# Nanobody variants against a Paenibacillus VOC family protein

The target was a VOC family protein from Paenibacillus.

Target sequence: MFERIDTVFVRVPDLEAAKTWYMEVLGLALRWDNDHIAVLALGETPLTLMKTEASSFRPAAEAAFNFYVKDAEAAHRYLQAAGVEVSAVEEGEGVQWFLFQDHCGNALEVCSF

Starting nanobody (VHH): QVQLVESGGGMVQPGGSLRLSCAASGFTIGDFGNSWVRRAPGKGPEWVSTIEASNGATSYADSVKGRFTISRDNAKNTLYLQMNSLKPEDTALYYCTAFGHIYIGDEREPIAYWGQGTQVTVSS

The predicted pose of the binder on its target:
């Protein structure tokens, strides 16, 4: 019945600003978009930016999913160079992770193992 | 070989000004986003300012808005930070960065270049 996760959604108040940030800072490629969403390529499961009216937008306080990267320390240094707010790299049980925020304050998470 | 070299740091009294330079070699600085990041004694890195690769849009940390100006001269392959109305809390080692993505084969790879930093000390 359930076969796969089709996409992950990230809600944003300004779709064009979000497209620019996710494409230029995170390096995600645009697959297609319309007035309401932008679908970004990311491995097997895409990331979909979803426009939310600015008056009702609240940044996600917790990450609902994480990004896998080959090297969490390298990703941490990269995001710092790009001016992104990052938490300290944590480690436990063979996993490294940290939190960061996108341009509109949504909480996101990186892991490596 | 890729290199970023900061210069222009030094000692200055409160209220003074300094202009930092960051010379890039081995790559074109305007092909990347550029930031200034500072590290005060005993503290972690703090973002100061960014200039975007594509449109040259600038942004600043609240602590420096109105006092600092980031700029880039593509003909000289050099990033600048004009620092006015300096305060003791601006004392730090200042790094320039270049960040973006390149293709290696058919994969996009993130890159970040950091300079060695230039010291700014603001004291009476």
């Amino acid at each position: 019945m359930f076969e796969r996760i089709d996409t992950v959604f990230v809600r944003v108040p300004d779709l064009e600003a979000a497209k620019t940030w996710y494409m230029e800072v995170l390096g995600l490629a645009l697959r297609w978009d319309n007035d309401h969403i932008a679908v970004l390529a990311l491995g097997e499961t895409p990331l979909t930016l979803m426009k939310t009216e600015a008056s009702s937008f609240r940044p996600a306080a917790e990450a609902a999913f994480n990004f896998y990267v080959k090297d969490a320390e390298a990703a941490h240094r990269y995001l710092q160079a790009a001016g992104v707010e990052v938490s300290a790299v944590e480690e436990g049980e063979g996993v490294q992770w940290f939190l960061f925020q996108d341009h509109c304050g949504n909480a996101l998470e990186v892991c490596s193992f | 070989q890729v290199q970023l070299v900061e210069s222009g740091g030094g000692m200055v009294q409160p209220g003074g000004s300094l202009r930092l330079s960051c010379a890039a070699s081995g790559f074109t600085i305007g092909d990347f986003g550029n930031s200034w990041v500072r590290r005060a004694p005993g503290k972690g890195p703090e973002w100061v300012s960014t200039i975007e690769a594509s449109n040259g849009a600038t942004s600043y940390a609240d602590s420096v808005k109105g006092r600092f100006t980031i700029s880039r001269d593509n003909a000289k392959n050099t990033l600048y930070l004009q620092m006015n109305s300096l305060k003791p809390e601006d004392t730090a080692l200042y790094y320039c960065t270049a960040f973006g993505h390149i293709y290696i084969g058919d994969e996009r790879e993130p890159i970040a270049y950091w300079g060695q930093g230039t010291q700014v000390t603001v004291s009476s």

All structures and changes in binding described here came from prediction, not experiment.

## 1. Ser35→Tyr and Ile111→Phe

The first candidate, with Ser35→Tyr in the binder's CDR1 and Ile111→Phe in CDR3, scored far below the starting design, which remained the parent sequence. Ser35 had hydrogen-bonded to the backbone of target Ala81, while Ile111 only grazed target Tyr78. The variant could not be placed reliably, perhaps because a ring did not fit where serine had approached the backbone so closely.

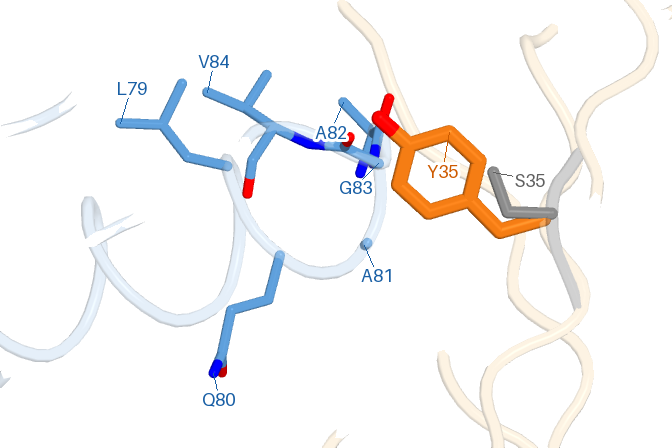
Ser35→Tyr overlaid on the parent pose near target Gln80, Ala81 and Ala82, with the old side chain gray, the new one orange and target residues blue. Throughout, dashed lines are the polar contacts of just the one model drawn; the text follows the consensus of the predictions, so the two can differ.

## 2. Phe99→Met and Gly100→Phe

Making Phe99→Met and Gly100→Phe together in CDR3 gave a candidate that scored far below the parent sequence. Phe99 had lain against Tyr78, Ala81 and Ala82, a hydrophobic patch on a target helix, and Gly100 had just brushed that tyrosine. No dependable pose emerged, suggesting that a ring one position along could not stand in for the original.

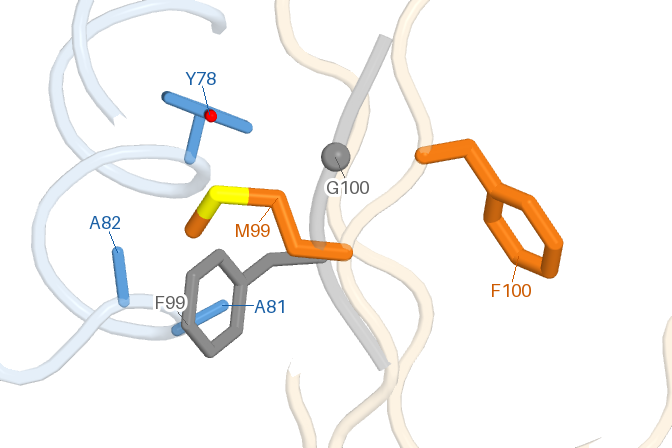
Phe99→Met and Gly100→Phe on the parent pose, with target Tyr78, Ala81 and Ala82.

## 3. Phe99→Met and Arg108→Leu

Paired with Arg108→Leu in CDR3, Phe99→Met again scored far below the parent sequence. Arg108 had rested against target Gly27 and hydrogen-bonded to its backbone, which a leucine side chain cannot do. Flexible methionine may also have covered the helix less well than a flat ring, but the pose was too uncertain to tell.

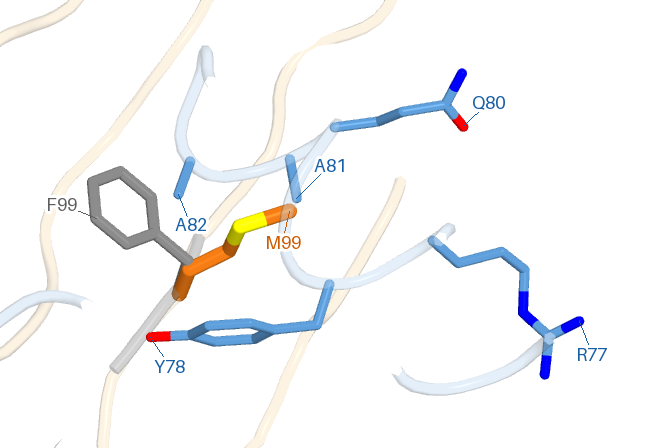
Phe99→Met overlaid on the parent pose beside target Tyr78, Ala81 and Ala82.

## 4. Ser54→Tyr and Ala112→Phe

Ser54→Tyr in CDR2 with Ala112→Phe in CDR3 scored far below the parent sequence. Ser54 had hydrogen-bonded to target Glu24, and Ala112 had sat against target Tyr78. Large rings could have crowded either site, though there was no trustworthy complex to inspect.

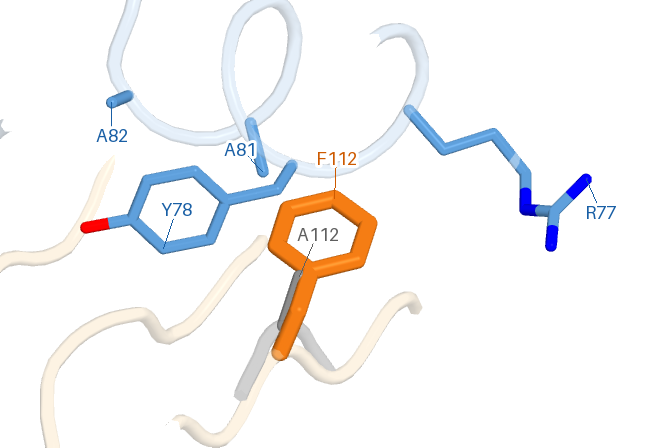
Ala112→Phe on the parent pose, near target Arg77, Tyr78 and Ala81.

## 5. Ile111→Leu and Ala112→Tyr

With the adjacent CDR3 substitutions Ile111→Leu and Ala112→Tyr, the binder scored far below the parent sequence. Its placement on the target became uncertain. The leucine was a conservative change at a marginal contact, so the likelier culprit was tyrosine, occupying a spot where only a methyl group had met target Tyr78.

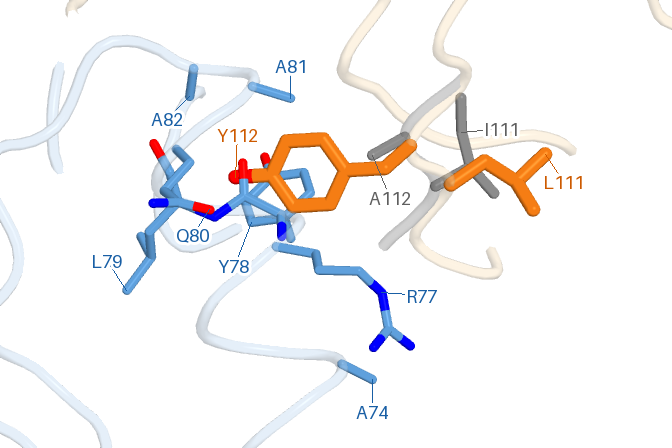
Ala112→Tyr and Ile111→Leu on the parent pose, with target Ala74, Arg77, Tyr78 and Ala81.

## 6. Thr97→Glu and Pro110→Ala

This candidate carried Thr97→Glu and Pro110→Ala, both in CDR3, and scored far below the parent sequence. Thr97 had both touched target Ala81 and hydrogen-bonded to its backbone, while Pro110 leaned on target Tyr78. No reliable pose was found. Burying a carboxylate beside alanine would probably be costly, as might losing proline's rigidity.

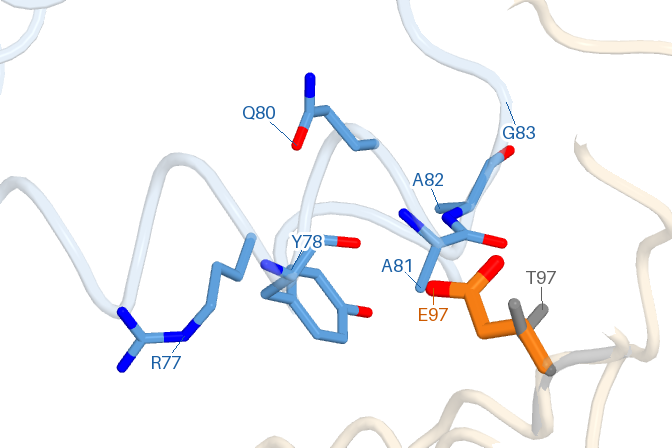
Thr97→Glu superimposed on the parent pose near target Gln80, Ala81 and Ala82.

## 7. Ser35→Ile and Gly100→Leu

The combination of Ser35→Ile and Gly100→Leu scored far below the parent sequence. Isoleucine lacked the hydroxyl that had reached the backbone of target Ala81, and leucine added bulk where CDR3 had no side chain. Either might explain why the binder found no settled position.

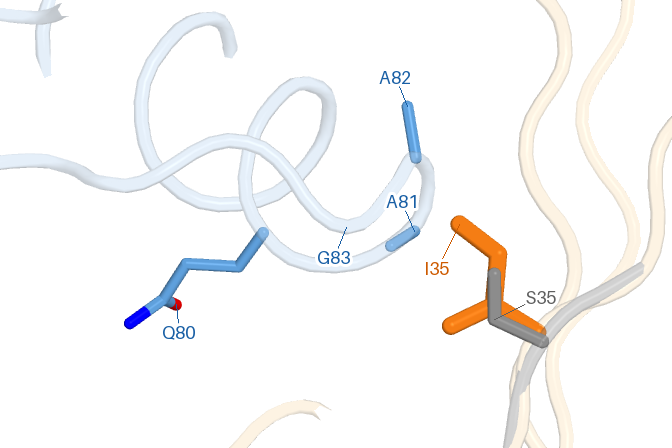
Ser35→Ile on the parent pose, beside target Ala81, Ala82 and Gly83.

## 8. His101→Phe and Arg108→Val

The CDR3 pair His101→Phe and Arg108→Val scored above the parent sequence, and both were carried forward. His101 had contacted target Leu26, Gly27 and Tyr78; phenylalanine kept these and added target Val25, plausibly suiting this largely nonpolar surface better.

Val108 made no lasting contact, so arginine's hydrogen bond to target Gly27 was dispensable in this setting. In CDR2, the backbones of Ala53 and Ser54 gained hydrogen bonds to target Glu24. Neither substitution could be credited alone.

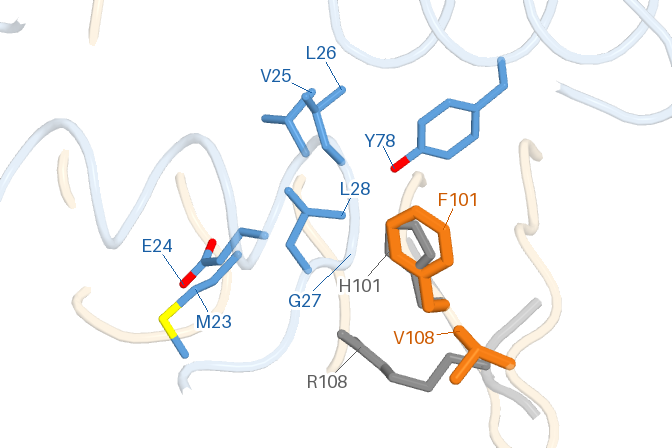
His101→Phe and Arg108→Val with target Val25, Leu26, Gly27 and Tyr78.

## 9. Ser54→Tyr and Phe99→Met

Ser54→Tyr with Phe99→Met scored far below the new parent sequence. Ser54 had held target Glu24 through both backbone and side chain, while Phe99 covered target Tyr78, Ala81 and Ala82. Disturbing contacts on both helices at once may be why the pose became doubtful.

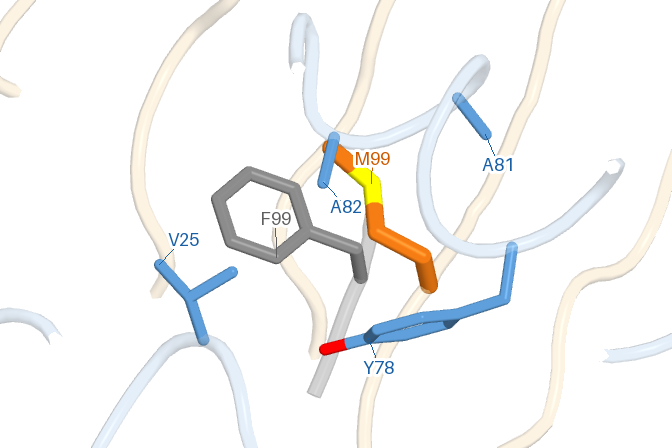
Phe99→Met among target Val25, Tyr78, Ala81 and Ala82.

## 10. Thr97→Phe and Gly100→Val

A candidate bearing Thr97→Phe and Gly100→Val scored below the parent sequence. Phe97 reached target Tyr78 and Ala81 but gave up the backbone hydrogen bond, and Val100 found no steady partner.

The binder shifted, bringing its Val37 against target Ala81, its Phe101 against target Glu24, and its Thr50 into a hydrogen bond with the backbone of target Ala82. These gains apparently did not compensate, as Phe99 left target Ala81, and Pro110 and Ala112 left target Tyr78.

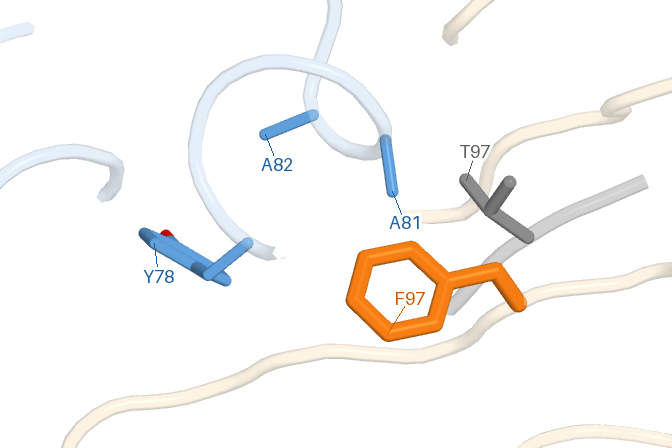
Thr97→Phe beside target Tyr78, Ala81 and Ala82.

## 11. Gly100→Asn and Phe101→Trp

Introducing Gly100→Asn and Phe101→Trp left the binder scoring far below the parent sequence. Phe101 had fitted against target Val25, Leu26, Gly27 and Tyr78, but the variant had no convincing placement. A larger ring next to a less flexible backbone may have spoiled the loop's fit.

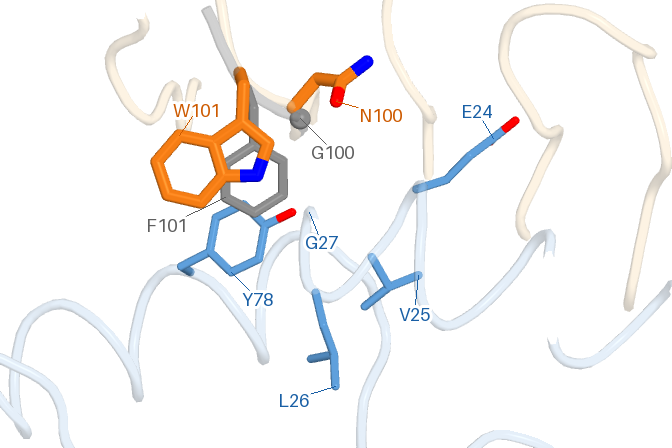
Phe101→Trp and Gly100→Asn on the parent pose, with target Val25, Leu26, Gly27 and Tyr78.

## 12. Gly100→Ile and Ala112→Ile

Gly100→Ile and Ala112→Ile together scored far below the parent sequence. Both small residues had lain near target Tyr78, the alanine in firmer contact. The new pose was unreliable, but β-branched side chains plausibly kept CDR3 from settling around that ring.

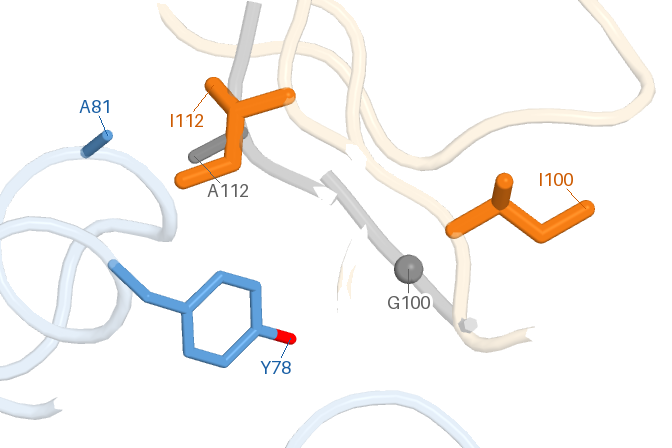
Ala112→Ile and Gly100→Ile near target Tyr78 and Ala81.

## 13. Ser35→Asp and Gly100→Arg

Two charged replacements, Ser35→Asp and Gly100→Arg, produced a candidate that scored far below the parent sequence. Its orientation was unresolved. Unlike serine, ionized aspartate cannot donate a hydrogen bond to the backbone of target Ala81, and arginine may have been too large for the glycine site.

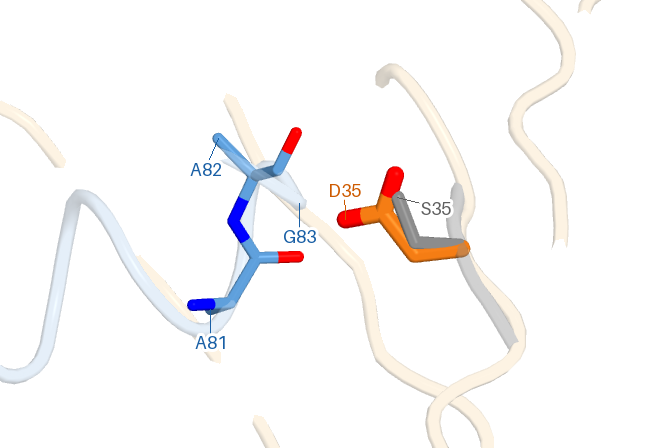
Ser35→Asp overlaid on the parent pose by target Ala81, Ala82 and Gly83.

## 14. Ser54→Tyr and Phe101→Trp

When Ser54→Tyr accompanied Phe101→Trp, the candidate scored below the parent sequence. Tryptophan kept phenylalanine's contacts and added hydrogen bonds to target Tyr78 and the backbone of target Glu24 and Val25. However, Tyr54 had no persistent contact, and binder positions 53 and 54 both lost their hydrogen bonds to target Glu24. That loss may have outweighed anything the indole offered.

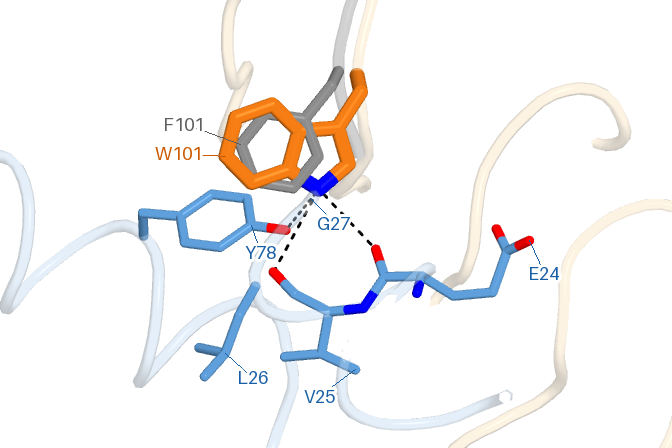
Phe101→Trp with target Glu24, Val25, Leu26, Gly27 and Tyr78.

## 15. Thr50→Ile and Glu52→Tyr

In CDR2, Thr50→Ile with Glu52→Tyr scored above the parent sequence and replaced it. Position 50 only skimmed target Ala82, before and after. Glu52 had put a negative charge near target Glu24, whereas tyrosine lay against that residue and target Thr20. Binder Asn55 also gained a hydrogen bond to that threonine. Trading repulsion for packing seemed the likeliest explanation, although the substitutions were not tested separately.

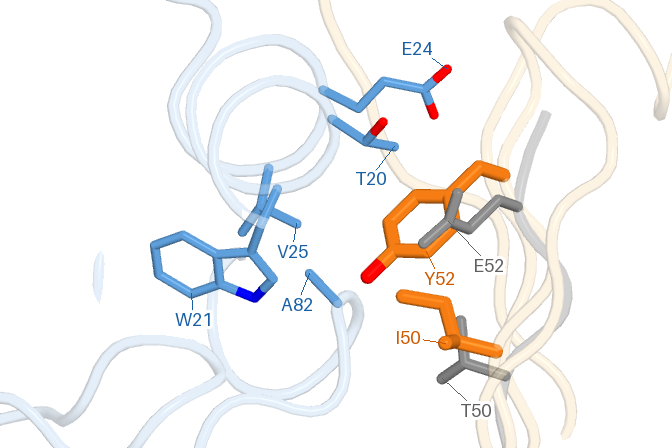
Glu52→Tyr and Thr50→Ile with target Thr20, Trp21, Glu24 and Ala82.

## 16. Ala53→Asp and Gly100→Trp

Ala53→Asp in CDR2 plus Gly100→Trp scored far below the updated parent sequence. Asp53 retained the backbone hydrogen bond to target Glu24 and Trp100 hardly met target Tyr78, while binder Asn55 lost its bond to target Thr20. These modest changes did not explain so large a drop; repulsion from target Glu24 or strain in CDR3 may have contributed.

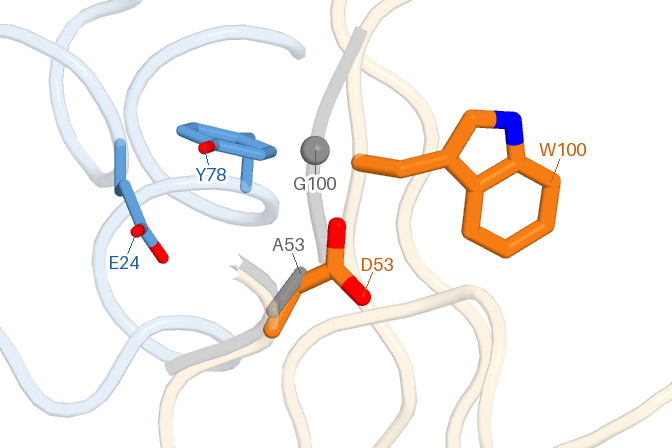
Ala53→Asp and Gly100→Trp with target Glu24 and Tyr78.

## 17. Thr97→Ile and Gly100→Trp

Combined with Thr97→Ile, Gly100→Trp also scored far below the parent sequence. Lacking a hydroxyl, Ile97 lost the hydrogen bond and scarcely reached target Ala81, while Trp100 made no stable contact. Binder Val37, Ile50 and Phe101 picked up target Ala81, Ala82 and Glu24, respectively. Meanwhile Phe99 lost target Ala81, Ala112 lost target Tyr78, and framework Trp114 lost target Gln80, suggesting a poorer seat on that helix.

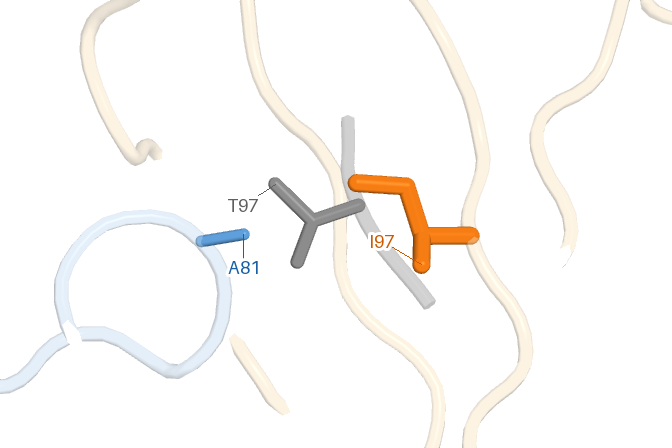
Thr97→Ile beside target Ala81.

## 18. Tyr52→Leu and Thr97→Phe

The candidate with Tyr52→Leu and Thr97→Phe scored far below the parent sequence. Leucine still met target Glu24 but not target Thr20, which also lost its bond with binder Asn55. Phe97 touched target Ala81 without hydrogen bonding, and binder Ala112 and Trp114 came away from target Tyr78 and Gln80, respectively. The modelled grip thus seemed looser on both helices.

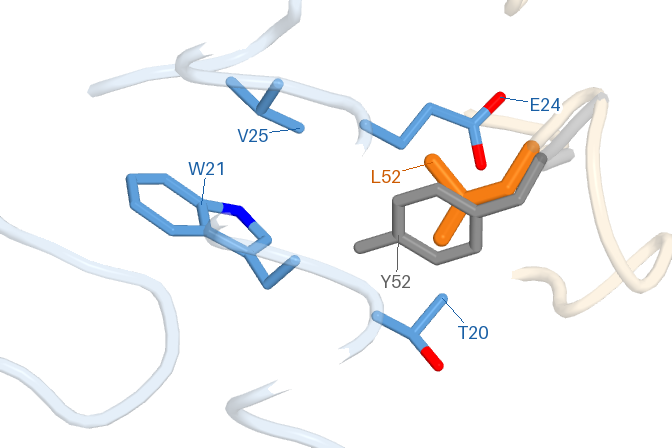
Tyr52→Leu near target Thr20, Trp21, Glu24 and Val25.

## 19. Ala53→Arg and Phe101→Leu

With Ala53→Arg and Phe101→Leu, the binder scored above the parent sequence, and both were kept. Arg53 only brushed target Glu24, losing the backbone hydrogen bond, and Leu101 retained just target Tyr78. Binder Pro110 gained target Ala74, while Ala112 lost target Tyr78. The contacts did not account for the improvement, though longer-range attraction between arginine and target Glu24 may have helped.

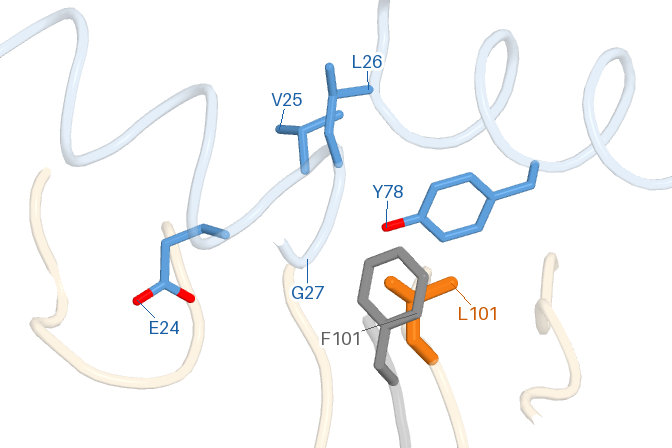
Phe101→Leu with target Val25, Leu26, Gly27 and Tyr78.

## What this target wants from a binder

Candidate 19 ranked best and scored far above the start, with a confidently predicted interface. It carried Thr50→Ile, Glu52→Tyr, Ala53→Arg, His101→Leu (by way of phenylalanine) and Arg108→Val.

Final sequence: QVQLVESGGGMVQPGGSLRLSCAASGFTIGDFGNSWVRRAPGKGPEWVSIIYRSNGATSYADSVKGRFTISRDNAKNTLYLQMNSLKPEDTALYYCTAFGLIYIGDEVEPIAYWGQGTQVTVSS

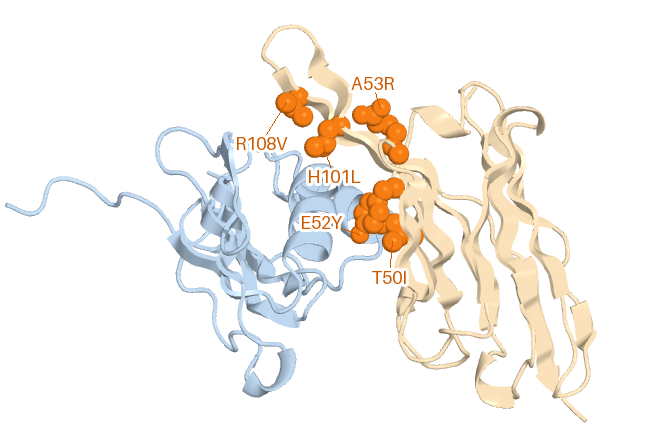
The whole final complex, with the target pale blue, the binder pale orange and side chains that differ from the start as orange spheres.

Because substitutions came in pairs, preferences at single positions remained inferences. Along the target helix bearing Tyr78 and Ala81, the predictions favored small hydroxyl residues, binder Ser35 and Thr97, to bond with the backbone. Around them, binder Phe99, Pro110 and Trp114 supplied hydrophobic packing, with leucine or phenylalanine at 101. At the edges of the final interface, framework Trp47 rested on target Gly83, and binder Glu107 formed a salt bridge with target Lys70.

Near target Glu24, the predictions favored binder Ser54 for hydrogen bonding and accepted arginine at 53. They preferred tyrosine at 52, which in the final design covered target Thr20, Trp21 and Glu24.

They argued against acidic binder residues near that glutamate, larger side chains at 35, 54, 97 and 112, methionine at 99 and tryptophan at 101. Every candidate that replaced binder Gly100 scored lower despite that residue's minimal contact, so the predictions favored keeping glycine there, probably for the shape it allowed CDR3 to take.